Scientist: How does a small protein grip a surface that mixes exposed aromatic rings with charged side chains? The rings invite close packing, while the charges need partners to repay the water they shed. Our target is a DUF4279 domain-containing protein from an unclassified Microbacterium.

Target sequence: MTVREISALLGLEPTRSGDKGDLTPAGRAGRNLAPEYLRYPRAFWSLGAIDREPSAEDRTGFSALRELVEILAPVADALAVLREGGETIIWWSGDSDSTQGGFVLEADLITRLAALGCHVYGTAFLSEDADDADG

Starting minibinder, 76 residues: MPDFVNDFEELVRLLAPTPGEIPKELQELIDEAKPGSSVQEELVAPPDEDGNPAVYLVLVKRTASGRVRVSAKRIR

This is the structural model for those sequences.
């Protein structure tokens, strides 16, 4: 399935993409690697976070995650079709002003994420930072 | 090796031309990420002692204030 076909199936435009056979970043850099690393073996399609004003209430990034889930909910069946020939991954990224990166996934969000069937990756960045502390 | 945080450090260690320099492929993603946005890509770490390349899914987020946050997860 091509990038154009994926976009049509989802009704969404990617922020970054590459069709099967297109050069990967390693290929464009001229890396001395086997061909399977220099060109996409299947289409790569990604949609990055939409440009948003940060707020104190959303330092963990869950507002952006909820919006992404809302965007994808109508196309959950399309995501299942894509998984027949590939993988679907959702990645959230949050910032914290504390040395603890705790978060709460509310039950309704868990249910909505589960309905999408994607792997969910998450990275929580902590406040700056112990390397400047005297200890 | 621990997973997420150390995956980024390992990717940079293997891919950078010299210690402390940002790999070309990563710098391109950083430059592409606008304030308040993120970009994702698969980057490949060249082989080390065991001779196996590794593929990482990389997320570059640029905050509204201009800070860069990079996450990486080895996927192959």
């Amino acid at each position: 399935m091509t990038v154009r076909e994926i976009s049509a199936l989802l009704g969404l435009e990617p922020t970054r993409s590459g069709d099967k056979g297109d050069l990967t970043p390693a290929g464009r850099a001229g890396r001395n690697l086997a061909p399977e690393y220099l060109r996409y073996p299947r289409a790569f399609w990604s949609l990055g976070a939409i440009d948003r004003e940060p707020s104190a209430e959303d330092r963990t990034g869950f507002s952006a995650l909820r919006e992404l889930v809302e965007i994808l909910a109508p196309v959950a069946d399309a995501l299942a079709v894509l998984r027949e020939g590939g993988e679907t991954i959702i990645w959230w990224s949050g910032d914290s002003d504390s040395t603890q990166g705790g978060f709460v996934l509310e039950a309704d969000l868990i249910t909505r994420l589960a309905a999408l069937g994607c792997h969910v990756y998450g990275t929580a960045f902590l406040s700056e930072d112990a390397d400047d502390a005297d200890g | 090796m621990p997973d997420f945080v150390n995956d980024f450090e390992e990717l940079v260690r293997l891919l950078a031309p010299t210690p402390g320099e940002i790999p070309k492929e990563l710098q391109e993603l950083i430059d592409e990420a606008k304030p308040g946005s993120s970009v994702q890509e698969e980057l490949v770490a060249p082989p080390d002692e065991d001779g196996n390349p590794a593929v990482y899914l990389v997320l570059v987020k640029r905050t509204a204030s201009g800070r860069v946050r990079v996450s990486a997860k080895r996927i192959r």

Colleague: The structures and the changes in binding we discuss are all computed, with nothing measured. Every mutation is in the binder, and each variant is compared with the parent sequence, the best design up to that point.

Scientist: Take L29I with L43W. Helical L29 rests against target R16, and L43, in the first strand, against target P25. How should this variant rank against the parent sequence?

Colleague: Far below it, by prediction. The binder no longer settles into a credible bound position. Tryptophan may be too bulky, or branched isoleucine may strain the helix, but their effects can't be separated.

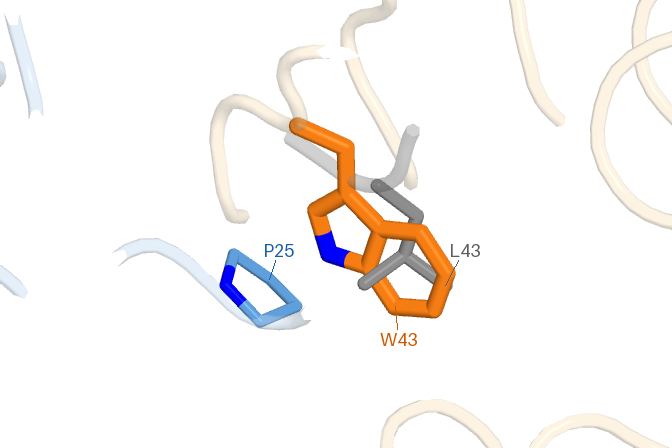
L43W beside target P25, with the old side chain gray, the new one orange and target residues blue. The close-ups each come from a single predicted structure, whose polar contacts are dashed; the text goes by what most predictions agree on, which may be fewer bonds.

Scientist: R67, in the third strand, forms a salt bridge with target E128. Does the binder bind better with R67E?

Colleague: Yes, it is predicted to, and this becomes the parent sequence. The glutamate finds no lasting partner, but binder N6 gains a hydrogen bond to target T123, and binder P17 meets target R31. The benefit may therefore come indirectly, from a shift in how the binder sits.

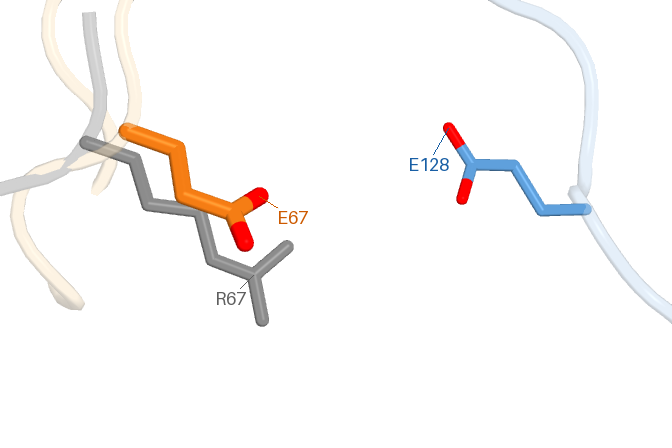
R67E with target E128.

Scientist: On the second helix, E25 pairs with target R31 and touches P25, A26 and A29, while E32 pairs with target R16. Would swapping to E25R with E32L improve our hit?

Colleague: No, it's a large predicted setback. Those salt bridges vanish, as does the one from binder E28 to target R28, and the new arginine lies near target R16. Charge repulsion and lost pairing probably both contribute.

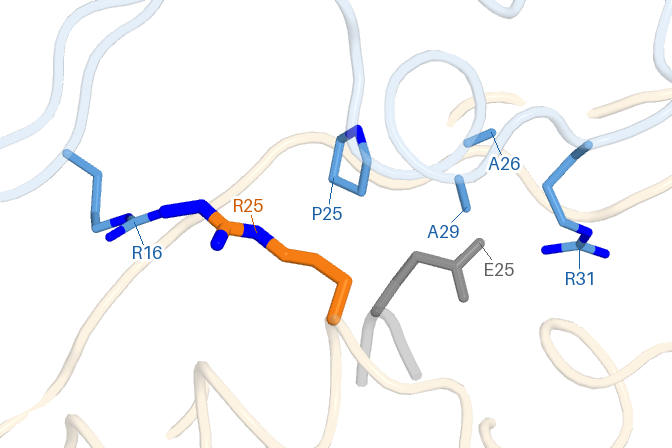
E25R among target R16, P25, A26, A29 and R31.

Scientist: Next, M1G with K61R. M1 has no stable contact, and K61, in the second strand, hydrogen-bonds to the backbone of target S93. Plainly, does the pair help or harm?

Colleague: It helps in the prediction, and both mutations carry forward. Arginine keeps that bond, adds one to the serine side chain, and reaches target G94 and D95, forming a salt bridge with the latter. Its broad guanidinium group is the likely source, since G1 stays uninvolved, though neither mutation appears alone.

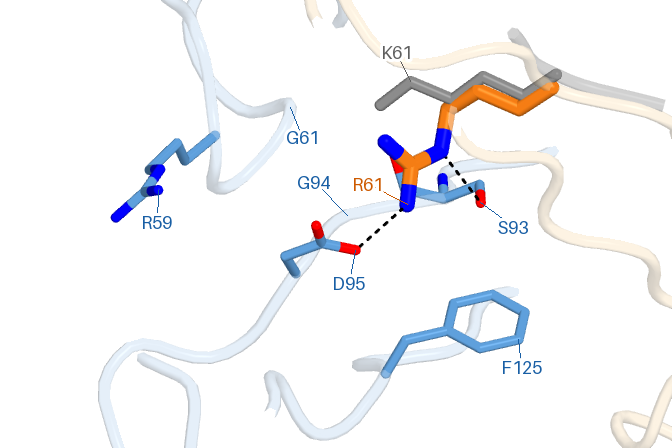
K61R near target S93, G94, D95 and F125.

Scientist: In the loops, F4 lies against target W91, and P53 against target L33 and Y37. With F4M and P53A, would binding suffer?

Colleague: Yes, it is expected to. Methionine touches target W91 and Y121. Alanine gains a backbone hydrogen bond to target Y37 but leaves L33. Losing proline's packing and rigidity could be the cost, though this pair alone can't establish that.

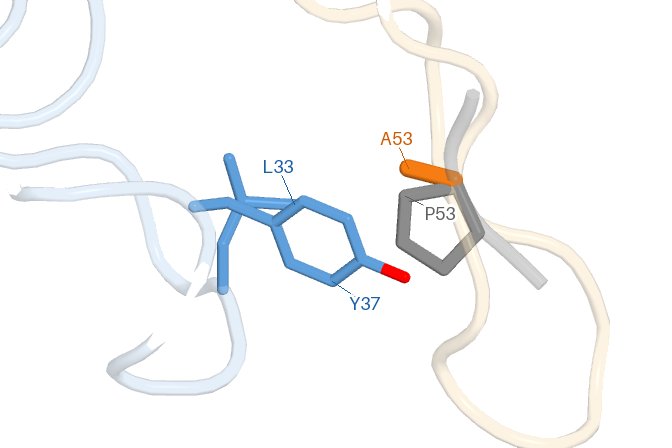
P53A beside target L33 and Y37.

Scientist: D50 sits in a loop with no persistent target contact. Is D50N likely to hurt the interaction?

Colleague: No, the predicted interaction stays about the same, so the parent sequence stands. Asparagine also goes unpartnered, suggesting that charge matters little here.

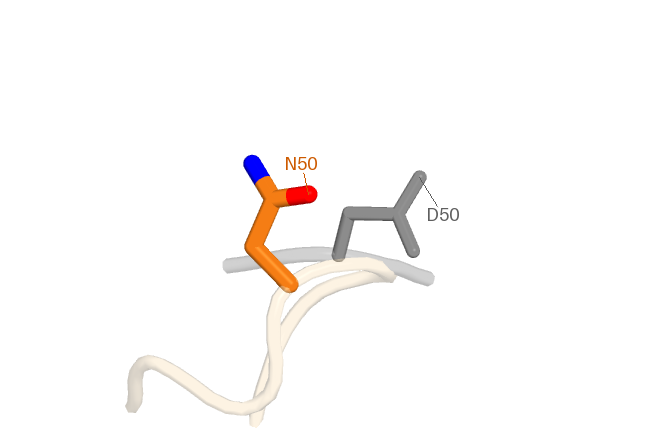
D50N, with no target residue close enough to draw.

Scientist: V58, in the second strand, only grazes target W91. Where should V58M rank?

Colleague: Far below the parent sequence in computed binding. Methionine grazes the ring too, so its own contacts don't explain the drop. Binder N6 and P17 lose their partners, perhaps because replacing a strand-favoring valine disturbs the fold.

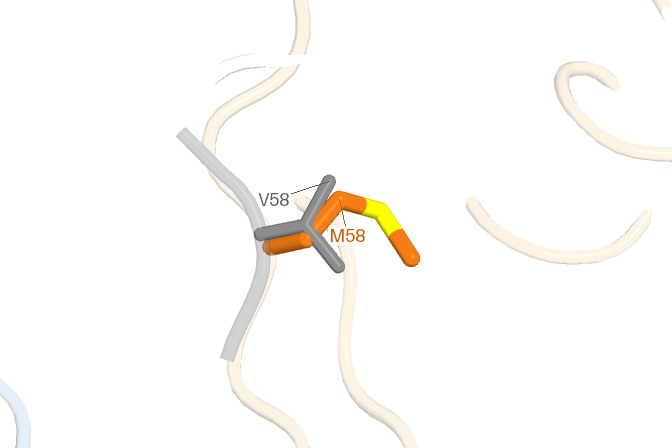
V58M, with no target residue near enough to show.

Scientist: V44, in the first strand, nestles against target A26, L33 and Y37. Is binding better with V44T?

Colleague: No, it is modelled as about the same, and valine stays. Threonine keeps target L33 and Y37 while losing A26. Its similar size and branching probably let it stand in.

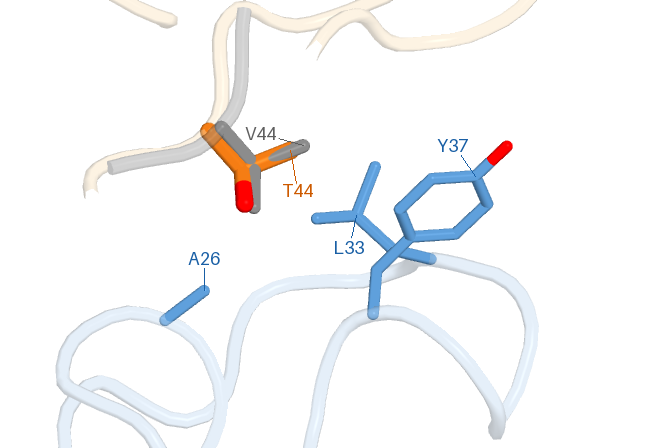
V44T with target A26, L33 and Y37.

Scientist: Back to F4 and its contact with target W91. Would F4W improve our hit?

Colleague: No, the prediction is a lateral change. The larger ring reaches target Y121 as well as W91, but extra contact here apparently buys little.

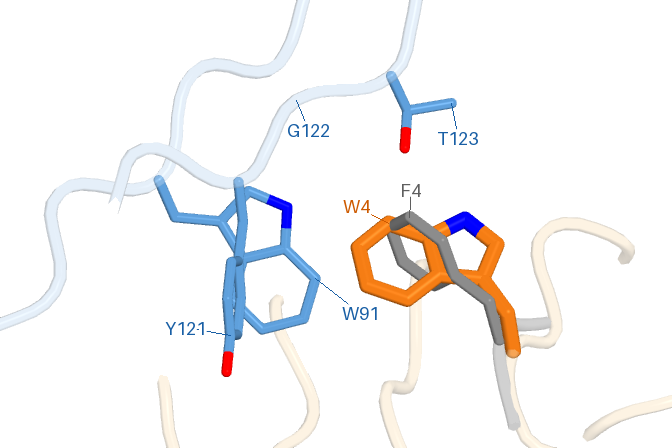
F4W near target W91, Y121, G122 and T123.

Scientist: E25 pairs with target R31 and touches P25 and A29, while V39, in the first strand, just brushes target R16. Does E25M with V39D help or harm?

Colleague: It harms predicted binding greatly. Aspartate gains a salt bridge to target R16 and a hydrogen bond to T15. However, methionine retains only target P25, and binder E28 loses its bridges to target R16 and R28. The new pairing seemingly can't compensate for disrupting the acidic helix.

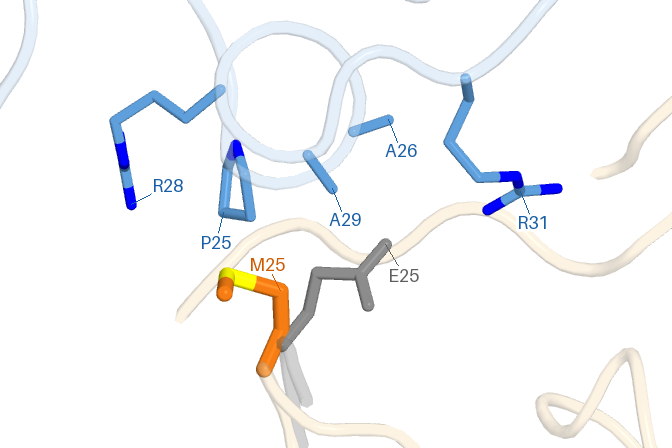
E25M among target P25, A26, R28, A29 and R31.

Scientist: R61 engages target S93, G94 and D95, and K73, in the third strand, lies along target W91 and Y121. Would binding suffer with R61Q and K73I?

Colleague: Yes, the modelled binding weakens. Isoleucine keeps the aromatic contacts, whereas glutamine holds only a hydrogen bond to target S93. The missing bridge to target D95 is the likelier cause, although the mutations come together.

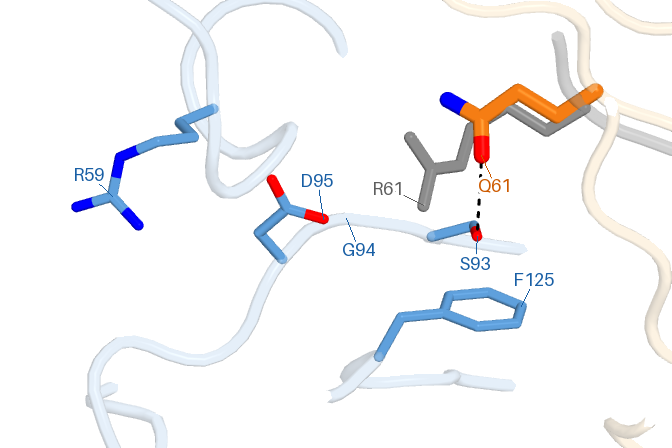
R61Q near target S93, G94, D95 and F125.

Scientist: E41, in the first strand, pairs with target R16, touches P25 and hydrogen-bonds to Y40. K73 rests on target W91 and Y121. Is E41N with K73P likely to hurt?

Colleague: Yes, the prediction is that it hurts badly. Both new residues keep their neighbors, but asparagine can't form the salt bridge. Proline also lacks the backbone NH used in strand pairing, so either mutation could be responsible.

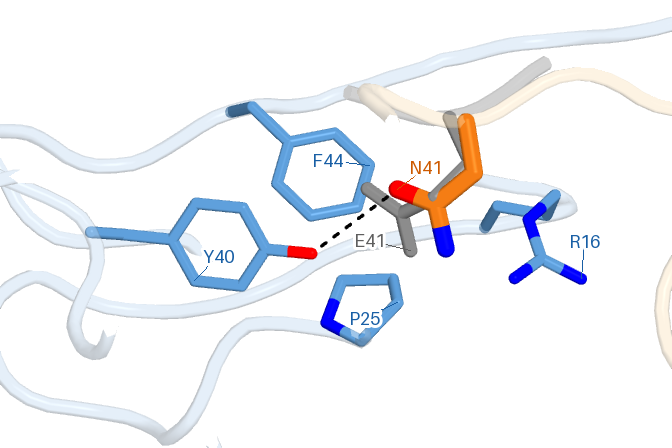
E41N with target R16, P25, Y40 and F44.

Scientist: R69, in the third strand, bridges to target D95 and leans on F125. How should R69F rank?

Colleague: Far below the parent sequence, as computed. Phenylalanine still meets target F125, but the salt bridge goes, along with the contacts of binder N6 and P17. Packing alone apparently can't replace the charge.

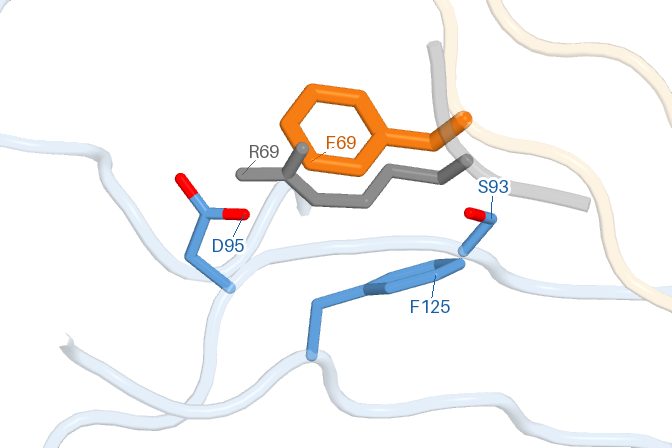
R69F beside target S93, D95 and F125.

Scientist: Q40 touches target W91, and its neighbor E41 engages target R16, P25 and Y40. Does the binder bind better with Q40I and E41D?

Colleague: Yes, better by prediction, making this the parent sequence. Aspartate keeps the salt bridge and the other contacts, and adds target F44. Isoleucine sits against target S46, hydrogen-bonding to it through its backbone. A strand-favoring residue and a shorter acid may seat this strand more snugly, but the credit is joint.

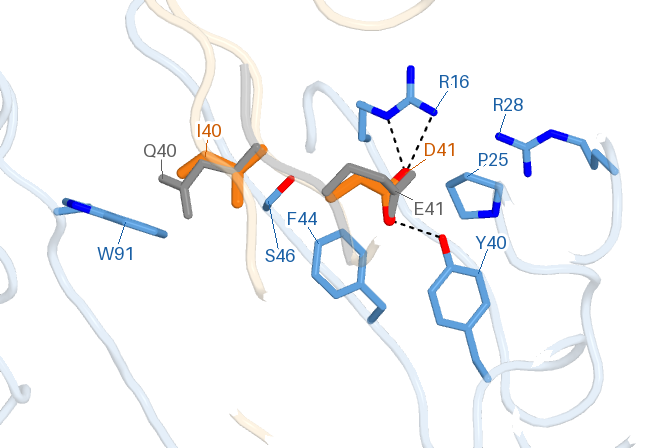
Q40I and E41D among target R16, P25, R28, Y40, F44, S46 and W91.

Scientist: F4 still touches target W91. Would F4M on its own improve our hit?

Colleague: No, the expected change is lateral, and F4 stays. Methionine makes no lasting contact, while binder I40 picks up target W91. This position seems tolerant, which points toward P53A in the earlier pair, although the parent sequence differs.

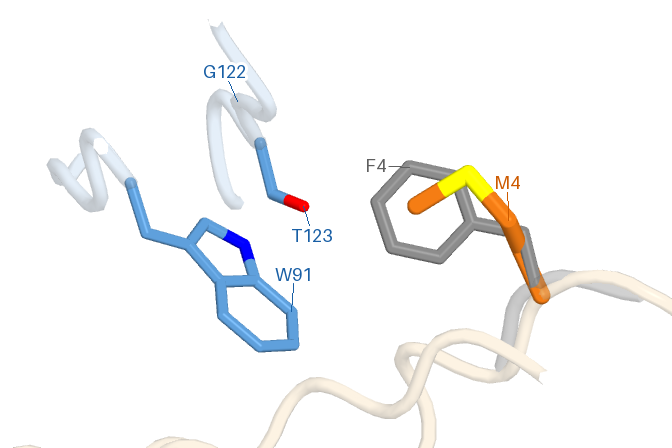
F4M near target W91, G122 and T123.

Scientist: V44 sits against target A26, L33 and Y37, and E67 lies near the like charge of target D95. Does V44F with E67I help or harm?

Colleague: It harms the computed binding. Isoleucine removes the like charge but finds no partner. Phenylalanine keeps valine's contacts and adds a backbone hydrogen bond to target R31, yet binder V55 loses target Y37. Crowding is plausible, though E67I may contribute.

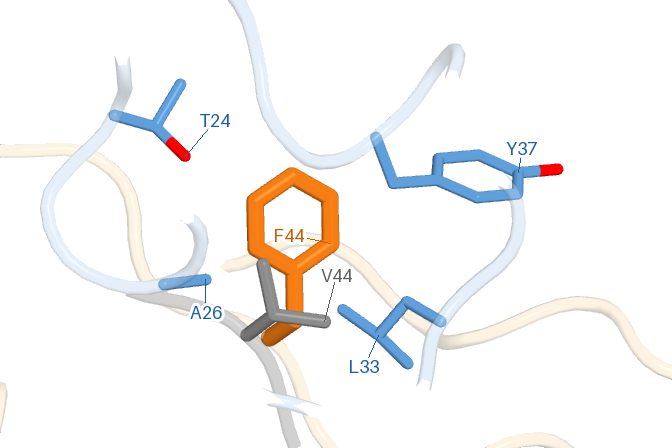
V44F with target T24, A26, L33 and Y37.

Scientist: V44 has those same neighbors, and S71, in the third strand, touches target W91. Would binding suffer with V44I and S71V?

Colleague: Yes, it is predicted to suffer. Both residues keep their contacts, but binder F4 leaves target W91, and binder N6 loses its hydrogen bond to target T123. Added bulk at either site might shift the fit.

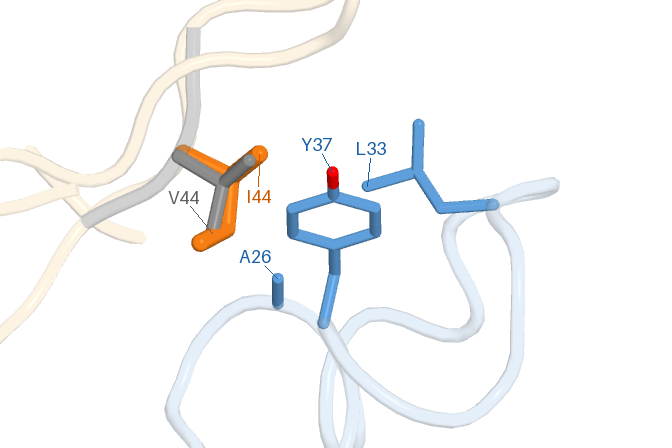
V44I beside target A26, L33 and Y37.

Scientist: D41 pairs with target R16 and contacts P25, Y40 and F44. R69 pairs with target D95 and touches F125. Is D41Y with R69H likely to hurt?

Colleague: Yes, severely, in the prediction. Tyrosine hydrogen-bonds to target R16 and R28, and histidine stays on target F125, but neither preserves its salt bridge. Neutral contacts are probably poor substitutes for those charge pairs.

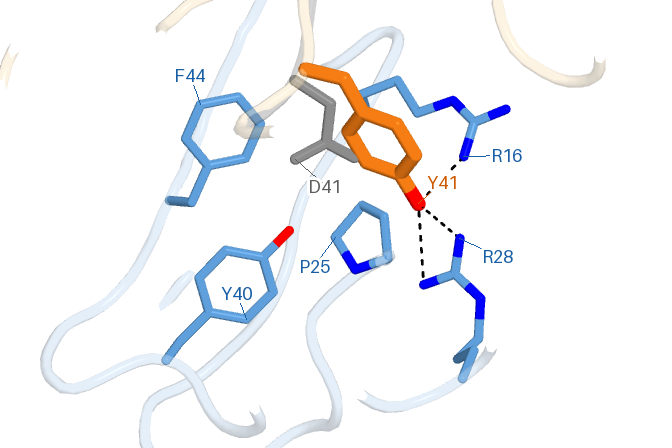
D41Y among target R16, P25, R28, Y40 and F44.

Scientist: Which design comes out best overall?

Colleague: The one carrying M1G, Q40I, E41D, K61R and R67E. It has a confidently modelled interface and is predicted to bind far better than the start.

Its sequence is: GPDFVNDFEELVRLLAPTPGEIPKELQELIDEAKPGSSVIDELVAPPDEDGNPAVYLVLVRRTASGEVRVSAKRIR

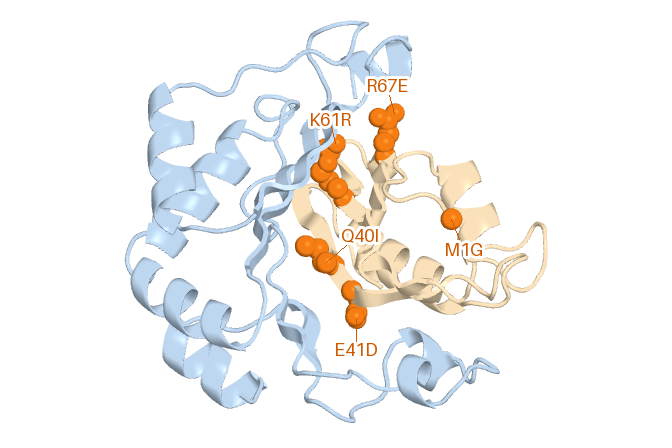
The final complex, with the target pale blue, the binder pale orange and side chains that differ from the start as orange spheres.

Scientist: So what does this target want from a binder?

Colleague: The predictions favor matching its charges. Binder acids at 25, 28, 32 and 41 face target R16, R28 and R31, while binder arginines at 61 and 69 meet target D95. At binder position 67, glutamate is preferred to arginine despite having no partner.

They also favor compact packing: binder V44 or threonine, together with P53, against target L33 and Y37, and binder I40, alongside D41, against target S46. Binder L57, L59, S71 and K73 cover target W91, while binder positions 4 and 50 tolerate the substitutions seen here.

Avoid neutralizing or reversing the paired charges, and avoid methionine at binder position 58. On the less certain evidence of paired mutations, be wary of proline in the third strand and extra bulk at binder positions 43, 44 and 71.